# Mutational analysis of a nanobody against pimeloyl-ACP methyl ester carboxylesterase

The target was pimeloyl-ACP methyl ester carboxylesterase from Amycolatopsis endophytica.

Target sequence: MPVCTTDKSQAVLAAVDSASGKPVVVGHSAACSLAWLAADARPGKIAKAVFVGGFPAVDGRPYADFFELRDGVMPFPGWGPFQGPDSAGLDEQARDAIAAAAVPVPGGVATGVVRLRDERRFDVPVVVVCPEFSPAEAREWVSAGDVPELAKCRHLDYADLDSGHWPMFTRPAELAGLLAGLLAAAAEGVSPGGDAATTP

Starting nanobody, numbered sequentially: EVQLQASGGGLVQPGGSLRLSCAASGISSRRWIMSWYRQAPGKQREVVATISSDGSTNYQDSVEGRFTISRDMAKNTVYLQMNSLKPEDTAVYFCNAIFRFAPGSNYWGQGTQVTVSS

All structures and binding outcomes were predicted by computation rather than measured.

1. The first mutant combined R100G and A102G in the binder's CDR3. R100 had formed salt bridges with target D86 and E132 and rested against F82, while A102 had grazed F55, P56 and F66. The mutant was predicted to bind less strongly than the starting design, which remained the running best. No reliable pose emerged; the glycines may have both removed charge pairing and loosened the loop.

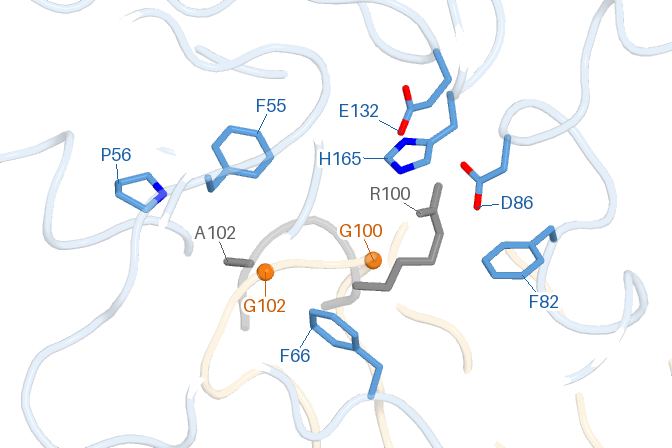
R100G and A102G near target F55, D86 and E132, with old side chains gray, new ones orange and target residues blue. Here and below, any dashes link polar atoms that lie close in one sampled model; the text goes by what most predictions agree on, which may be fewer bonds.

2. S29R altered a CDR1 serine hydrogen-bonded to target W141, and P103I a CDR3 proline lying against P56, A57 and F66. Introduced into this binder, the pair was a predicted setback. The complex could not be modelled with confidence, perhaps because the loop needed proline's rigidity or the larger side chains fitted poorly.

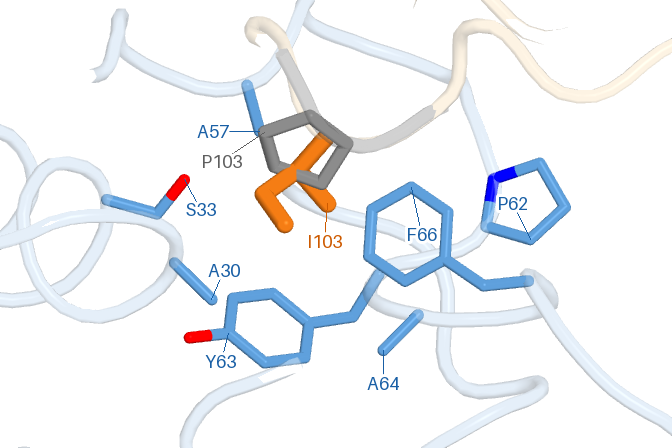
P103I beside target A57, Y63 and F66.

3. I98M and F101Y both lay in CDR3. I98 had only brushed target F66; F101 had sat against F55, E132, F133 and W141, sharing a backbone hydrogen bond with F55. With both engineered in, the target was predicted to find the nanobody a tighter partner, and this became the running best. M98 packed against F66, plausibly through its longer reach, while Y101 kept the phenylalanine's contacts. In CDR1, R30 gained a salt bridge to target E140, R31 exchanged target E137 for D146, and W32 settled against D146.

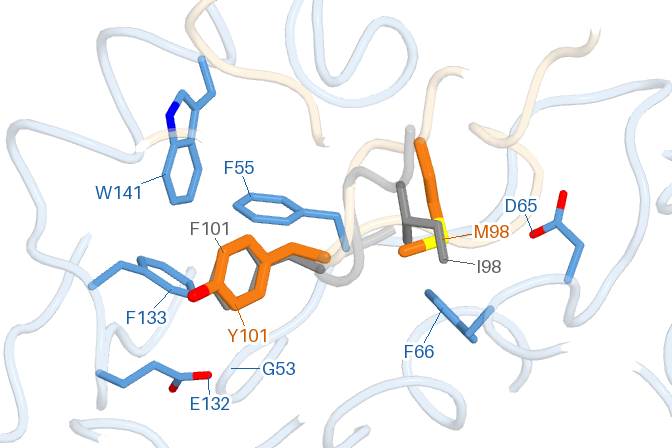
F101Y and I98M among target F55, F66, F133 and W141.

4. S52N and S53P changed CDR2 serines that had no persistent target contact. Compared with the running best, they produced tighter predicted binding and were carried forward. Neither new residue engaged the target, although binder R31 now leaned on target E140. Direct contacts at the mutated positions did not explain the gain.

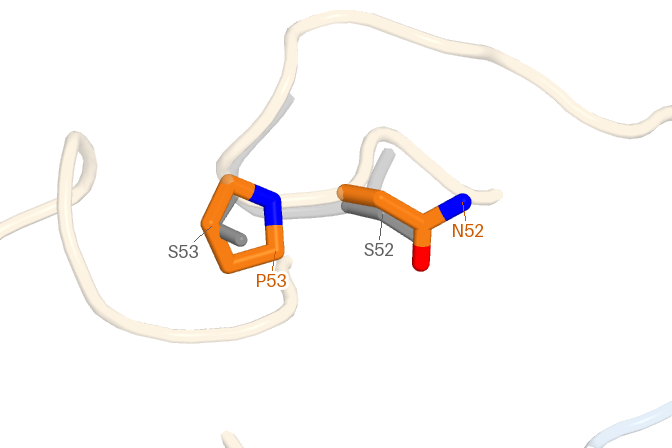
S52N and S53P, with no target residue close enough to draw.

5. R100Y replaced the CDR3 arginine paired with target D86, and Y101V the neighbouring ring held by F55, E132, F133 and W141. When these were applied, predicted binding fell sharply, and no dependable pose was found. Tyrosine could not supply the positive charge, and valine was probably too small for the aromatic site.

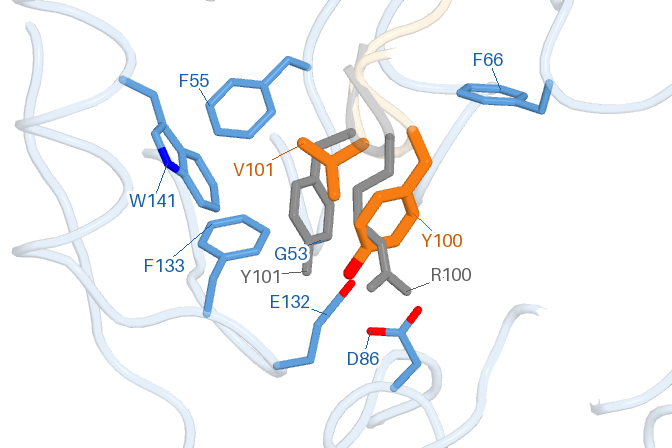
Y101V and R100Y near target F55, D86 and W141.

6. This mutant joined S29V in CDR1 with A102V and S105R in CDR3. S29 no longer had a stable contact, A102 skimmed target F55, P56 and F66, and S105 skimmed D65 and D146. The combination was predicted to bind better and became the running best. V102 packed against target F55 and V147, while R105 lay along V58 and P148 and hydrogen-bonded to the G145 and D146 backbone. V29 remained unengaged. Binder R100 regained its salt bridge to target E132 and Y101 hydrogen-bonded to that same residue, although R31, F99 and P103 each gave up some packing. The larger CDR3 side chains probably filled underused space, but their contributions were not separated.

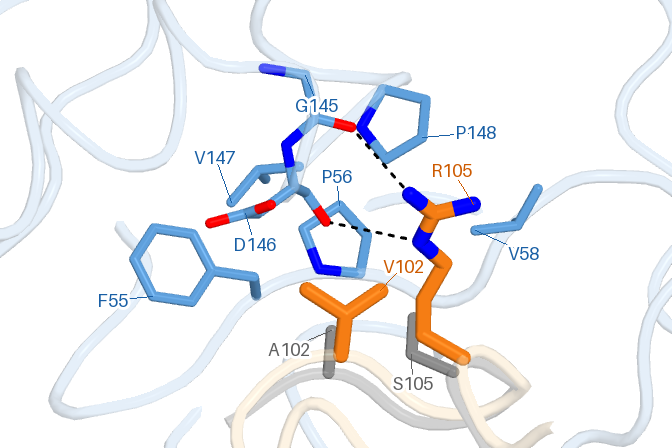
S105R and A102V beside target F55, V58, D146 and V147.

7. R31D in CDR1 accompanied F99D and R105W in CDR3. R31 had engaged target E140 and D146, F99 had covered W141 and D146, and R105 had spanned V58, P148 and the G145–D146 backbone. The mutant was expected to bind far less strongly and could not be placed reliably. Aspartates facing this acidic patch would likely be repelled, and tryptophan could hardly reproduce arginine's hydrogen bonding.

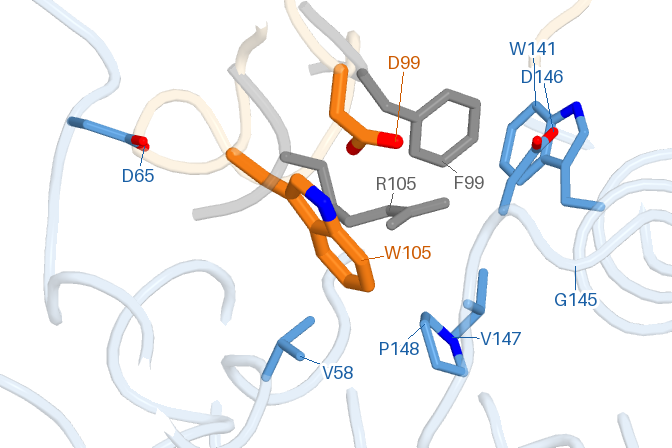
R105W and F99D, overlaid on the earlier design's pose, near target V58, W141 and D146.

8. In CDR3, Y101F removed the hydroxyl from a tyrosine hydrogen-bonded to target E132, and P103S replaced the proline against A57 and F66. Together they were a setback for predicted binding. F101 retained the ring contacts but lost the E132 hydrogen bond. S103 still touched F66 and hydrogen-bonded to target V58 and the P62–D65 stretch, yet these bonds apparently did not offset the lost hydroxyl or proline rigidity.

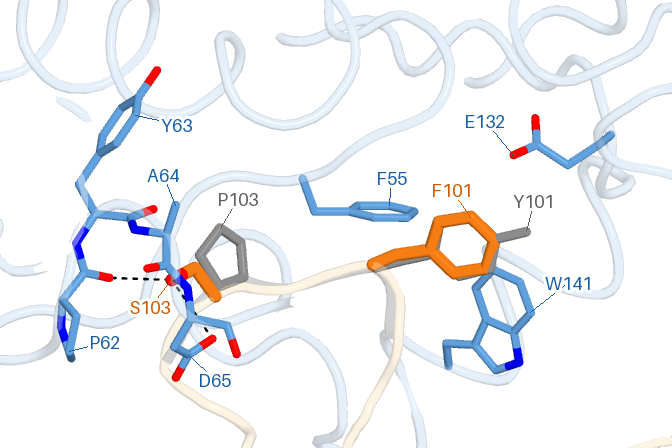
P103S and Y101F near target F55, Y63, D65 and E132.

9. R31K altered the CDR1 arginine at target E140 and D146, and G104N the CDR3 glycine whose backbone bonded to R61 and D65. The target was predicted to find this a much looser partner. K31 formed salt bridges with both acids, and N104 contacted target A57, V58 and R61–Y63 but lost D65. Binder R30, W32 and R100 also lost contacts with E140, D146 and E132, respectively. A side chain at 104 may have displaced the binder, so that added local contacts cost others elsewhere.

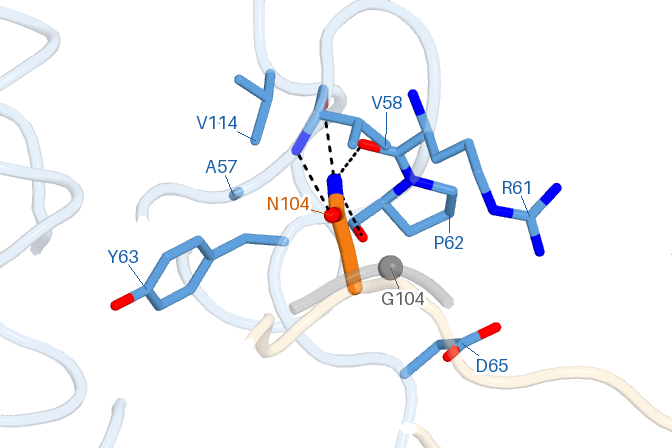
G104N among target V58, R61, P62 and Y63.

10. R31S and W32Y changed adjacent CDR1 residues, both contacting target D146, with R31 also against E140. Relative to the running best, they produced looser predicted binding. Y32 preserved tryptophan's packing and hydrogen bond, whereas S31 merely grazed target W141 and D146, suggesting that the missing arginine mattered more. Binder R30 lost E140 and R105 lost P148, although framework R45 gained a salt bridge to target E68.

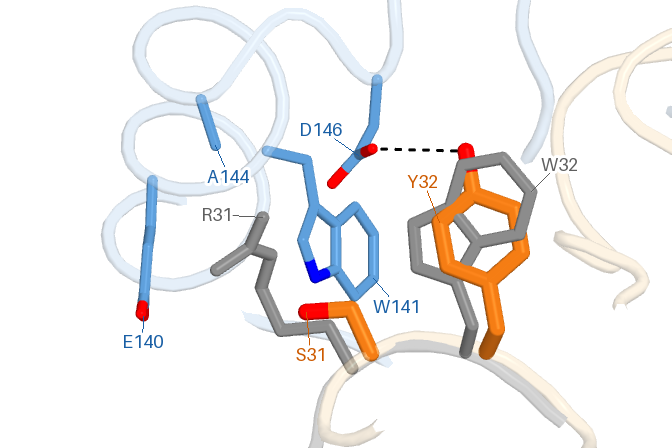
R31S and W32Y near target E140, W141 and D146.

11. R100H and P103G replaced the CDR3 arginine bridging target D86 and E132 and the proline against A57 and F66. With these applied, predicted binding went down. H100 touched target F82 and hydrogen-bonded to D86 but formed no salt bridge, and G103 made only glancing contacts. Binder G104 gained a backbone bond while R105 and N106 lost hydrogen bonds, consistent with a shifted loop.

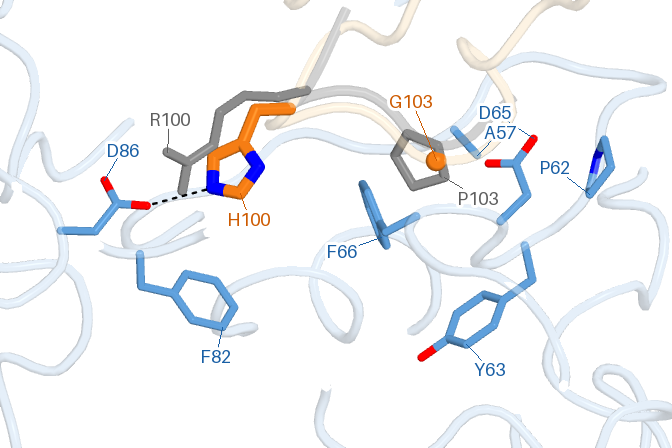
P103G and R100H near target A57, F66, F82 and D86.

12. F99Y, R100Y and G104R all fell in CDR3. F99 had rested on target W141 and D146, R100 had paired with D86 and E132, and the G104 backbone had bonded to R61 and D65. This mutant was predicted to bind far worse, with no trustworthy pose. Lost charge at 100 and crowding at 104 were plausible causes; the conservative F99Y could not be judged separately.

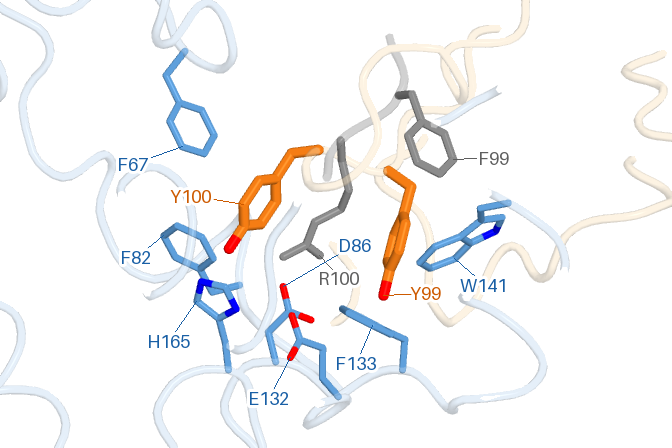
R100Y and F99Y near target D86, E132 and W141.

13. W32K replaced the CDR1 ring that packed and hydrogen-bonded against target D146, and P103W the CDR3 proline at A57 and F66. The mutant was predicted to bind much less strongly, and its placement was uncertain. Lysine might have suited the acid but offered no flat packing face, while tryptophan may have been too bulky for the proline's site.

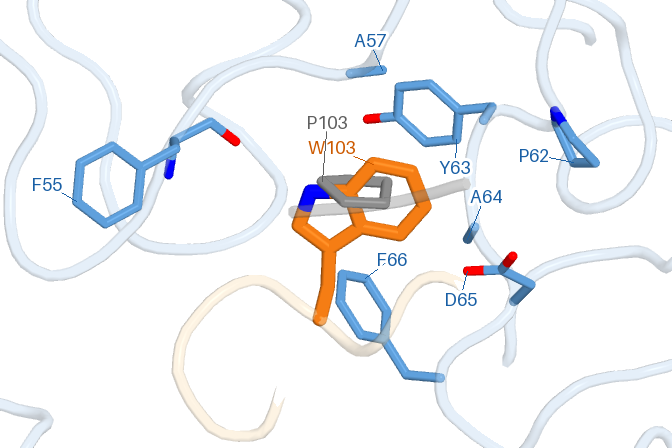
P103W, overlaid on the earlier design's pose, near target A57, Y63 and F66.

14. R31S in CDR1 and R105S in CDR3 removed arginines that had both reached target D146, the former also touching E140 and the latter V58, G145 and P148. Their introduction was a predicted setback. S31 made only faint contact, S105 made none that lasted, and binder R30 again lost E140. Serine seemed too short at these positions, besides being uncharged.

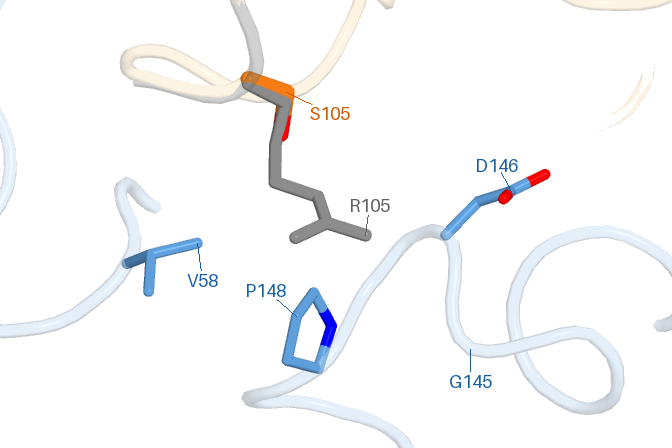
R105S near target V58, G145, D146 and P148.

15. R30Y altered the CDR1 arginine paired with target E140, and Y101W the CDR3 tyrosine in the aromatic site beside E132. The target was expected to find this mutant a looser partner. Y30 made no sustained contact, while W101 kept the packing and backbone bond but not the hydrogen bond to E132. The site thus accommodated a larger ring, and the lost polar interactions were the likelier cost.

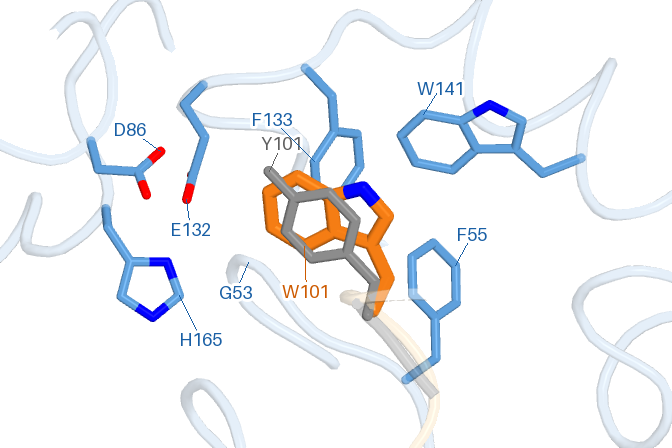
Y101W among target F55, E132, F133 and W141.

16. R31F changed the CDR1 arginine at target E140 and D146, and N106T a CDR3 asparagine hydrogen-bonded to R61 and the D65 backbone. Against the running best, they produced far looser predicted binding. F31 lay against target E140 and W141 without the D146 salt bridge, and T106 kept only its backbone bond to R61. Ring packing apparently could not replace the missing polar contacts.

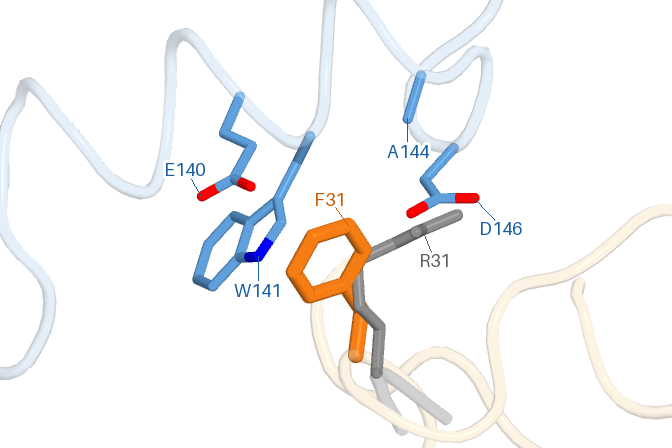
R31F near target E140, W141 and D146.

17. R30H in CDR1 was combined with R100S and Y101F in CDR3. R30 had paired with target E140 and R100 with D86 and E132, while Y101 had hydrogen-bonded to E132 from the aromatic site. With these applied, predicted binding declined. H30 had no stable contact, S100 only brushed target F66, and F101 kept its packing and backbone bond. Each mutation removed an interaction with a target acid, which probably explained the decline.

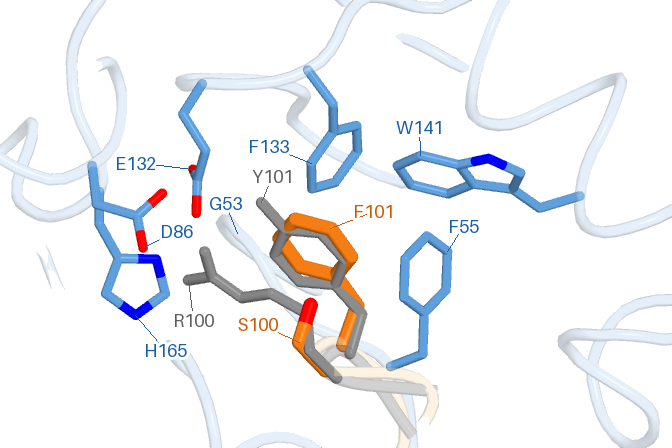
Y101F and R100S near target F55, D86, E132 and W141.

The best design overall was mutant 6, carrying S29V, S52N, S53P, I98M, F101Y, A102V and S105R. It had a confidently modelled interface and was predicted to bind far better than the starting nanobody.

Final sequence: EVQLQASGGGLVQPGGSLRLSCAASGISVRRWIMSWYRQAPGKQREVVATINPDGSTNYQDSVEGRFTISRDMAKNTVYLQMNSLKPEDTAVYFCNAMFRYVPGRNYWGQGTQVTVSS

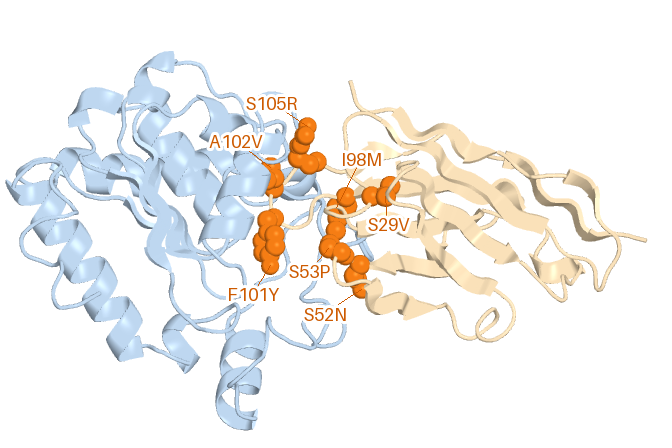
The final complex, with the target pale blue, the binder pale orange and side chains differing from the start as orange spheres.

Because mutations were always combined, preferences at single positions remained inferences. The predictions favored a binder that met the target's acids with long, positive side chains: R30 at E140, R31 at D146, and R100 at D86 and E132. They favored an aromatic residue at binder position 101 against target F55, F133 and W141, preferably tyrosine, which could also bond to E132. Rings at binder positions 32 and 99 covered target D146 and W141, V102 supplied compact packing at F55 and V147, and R105 reached the G145–D146 backbone. Against the target's A57–F66 loop, the predictions favored rigid P103, a glycine at 104 and the hydrogen-bonding N106. They disfavored acids at binder positions 31 and 99, neutral replacements for the interface arginines, loss of the ring at 101, and either bulk or added flexibility at 103.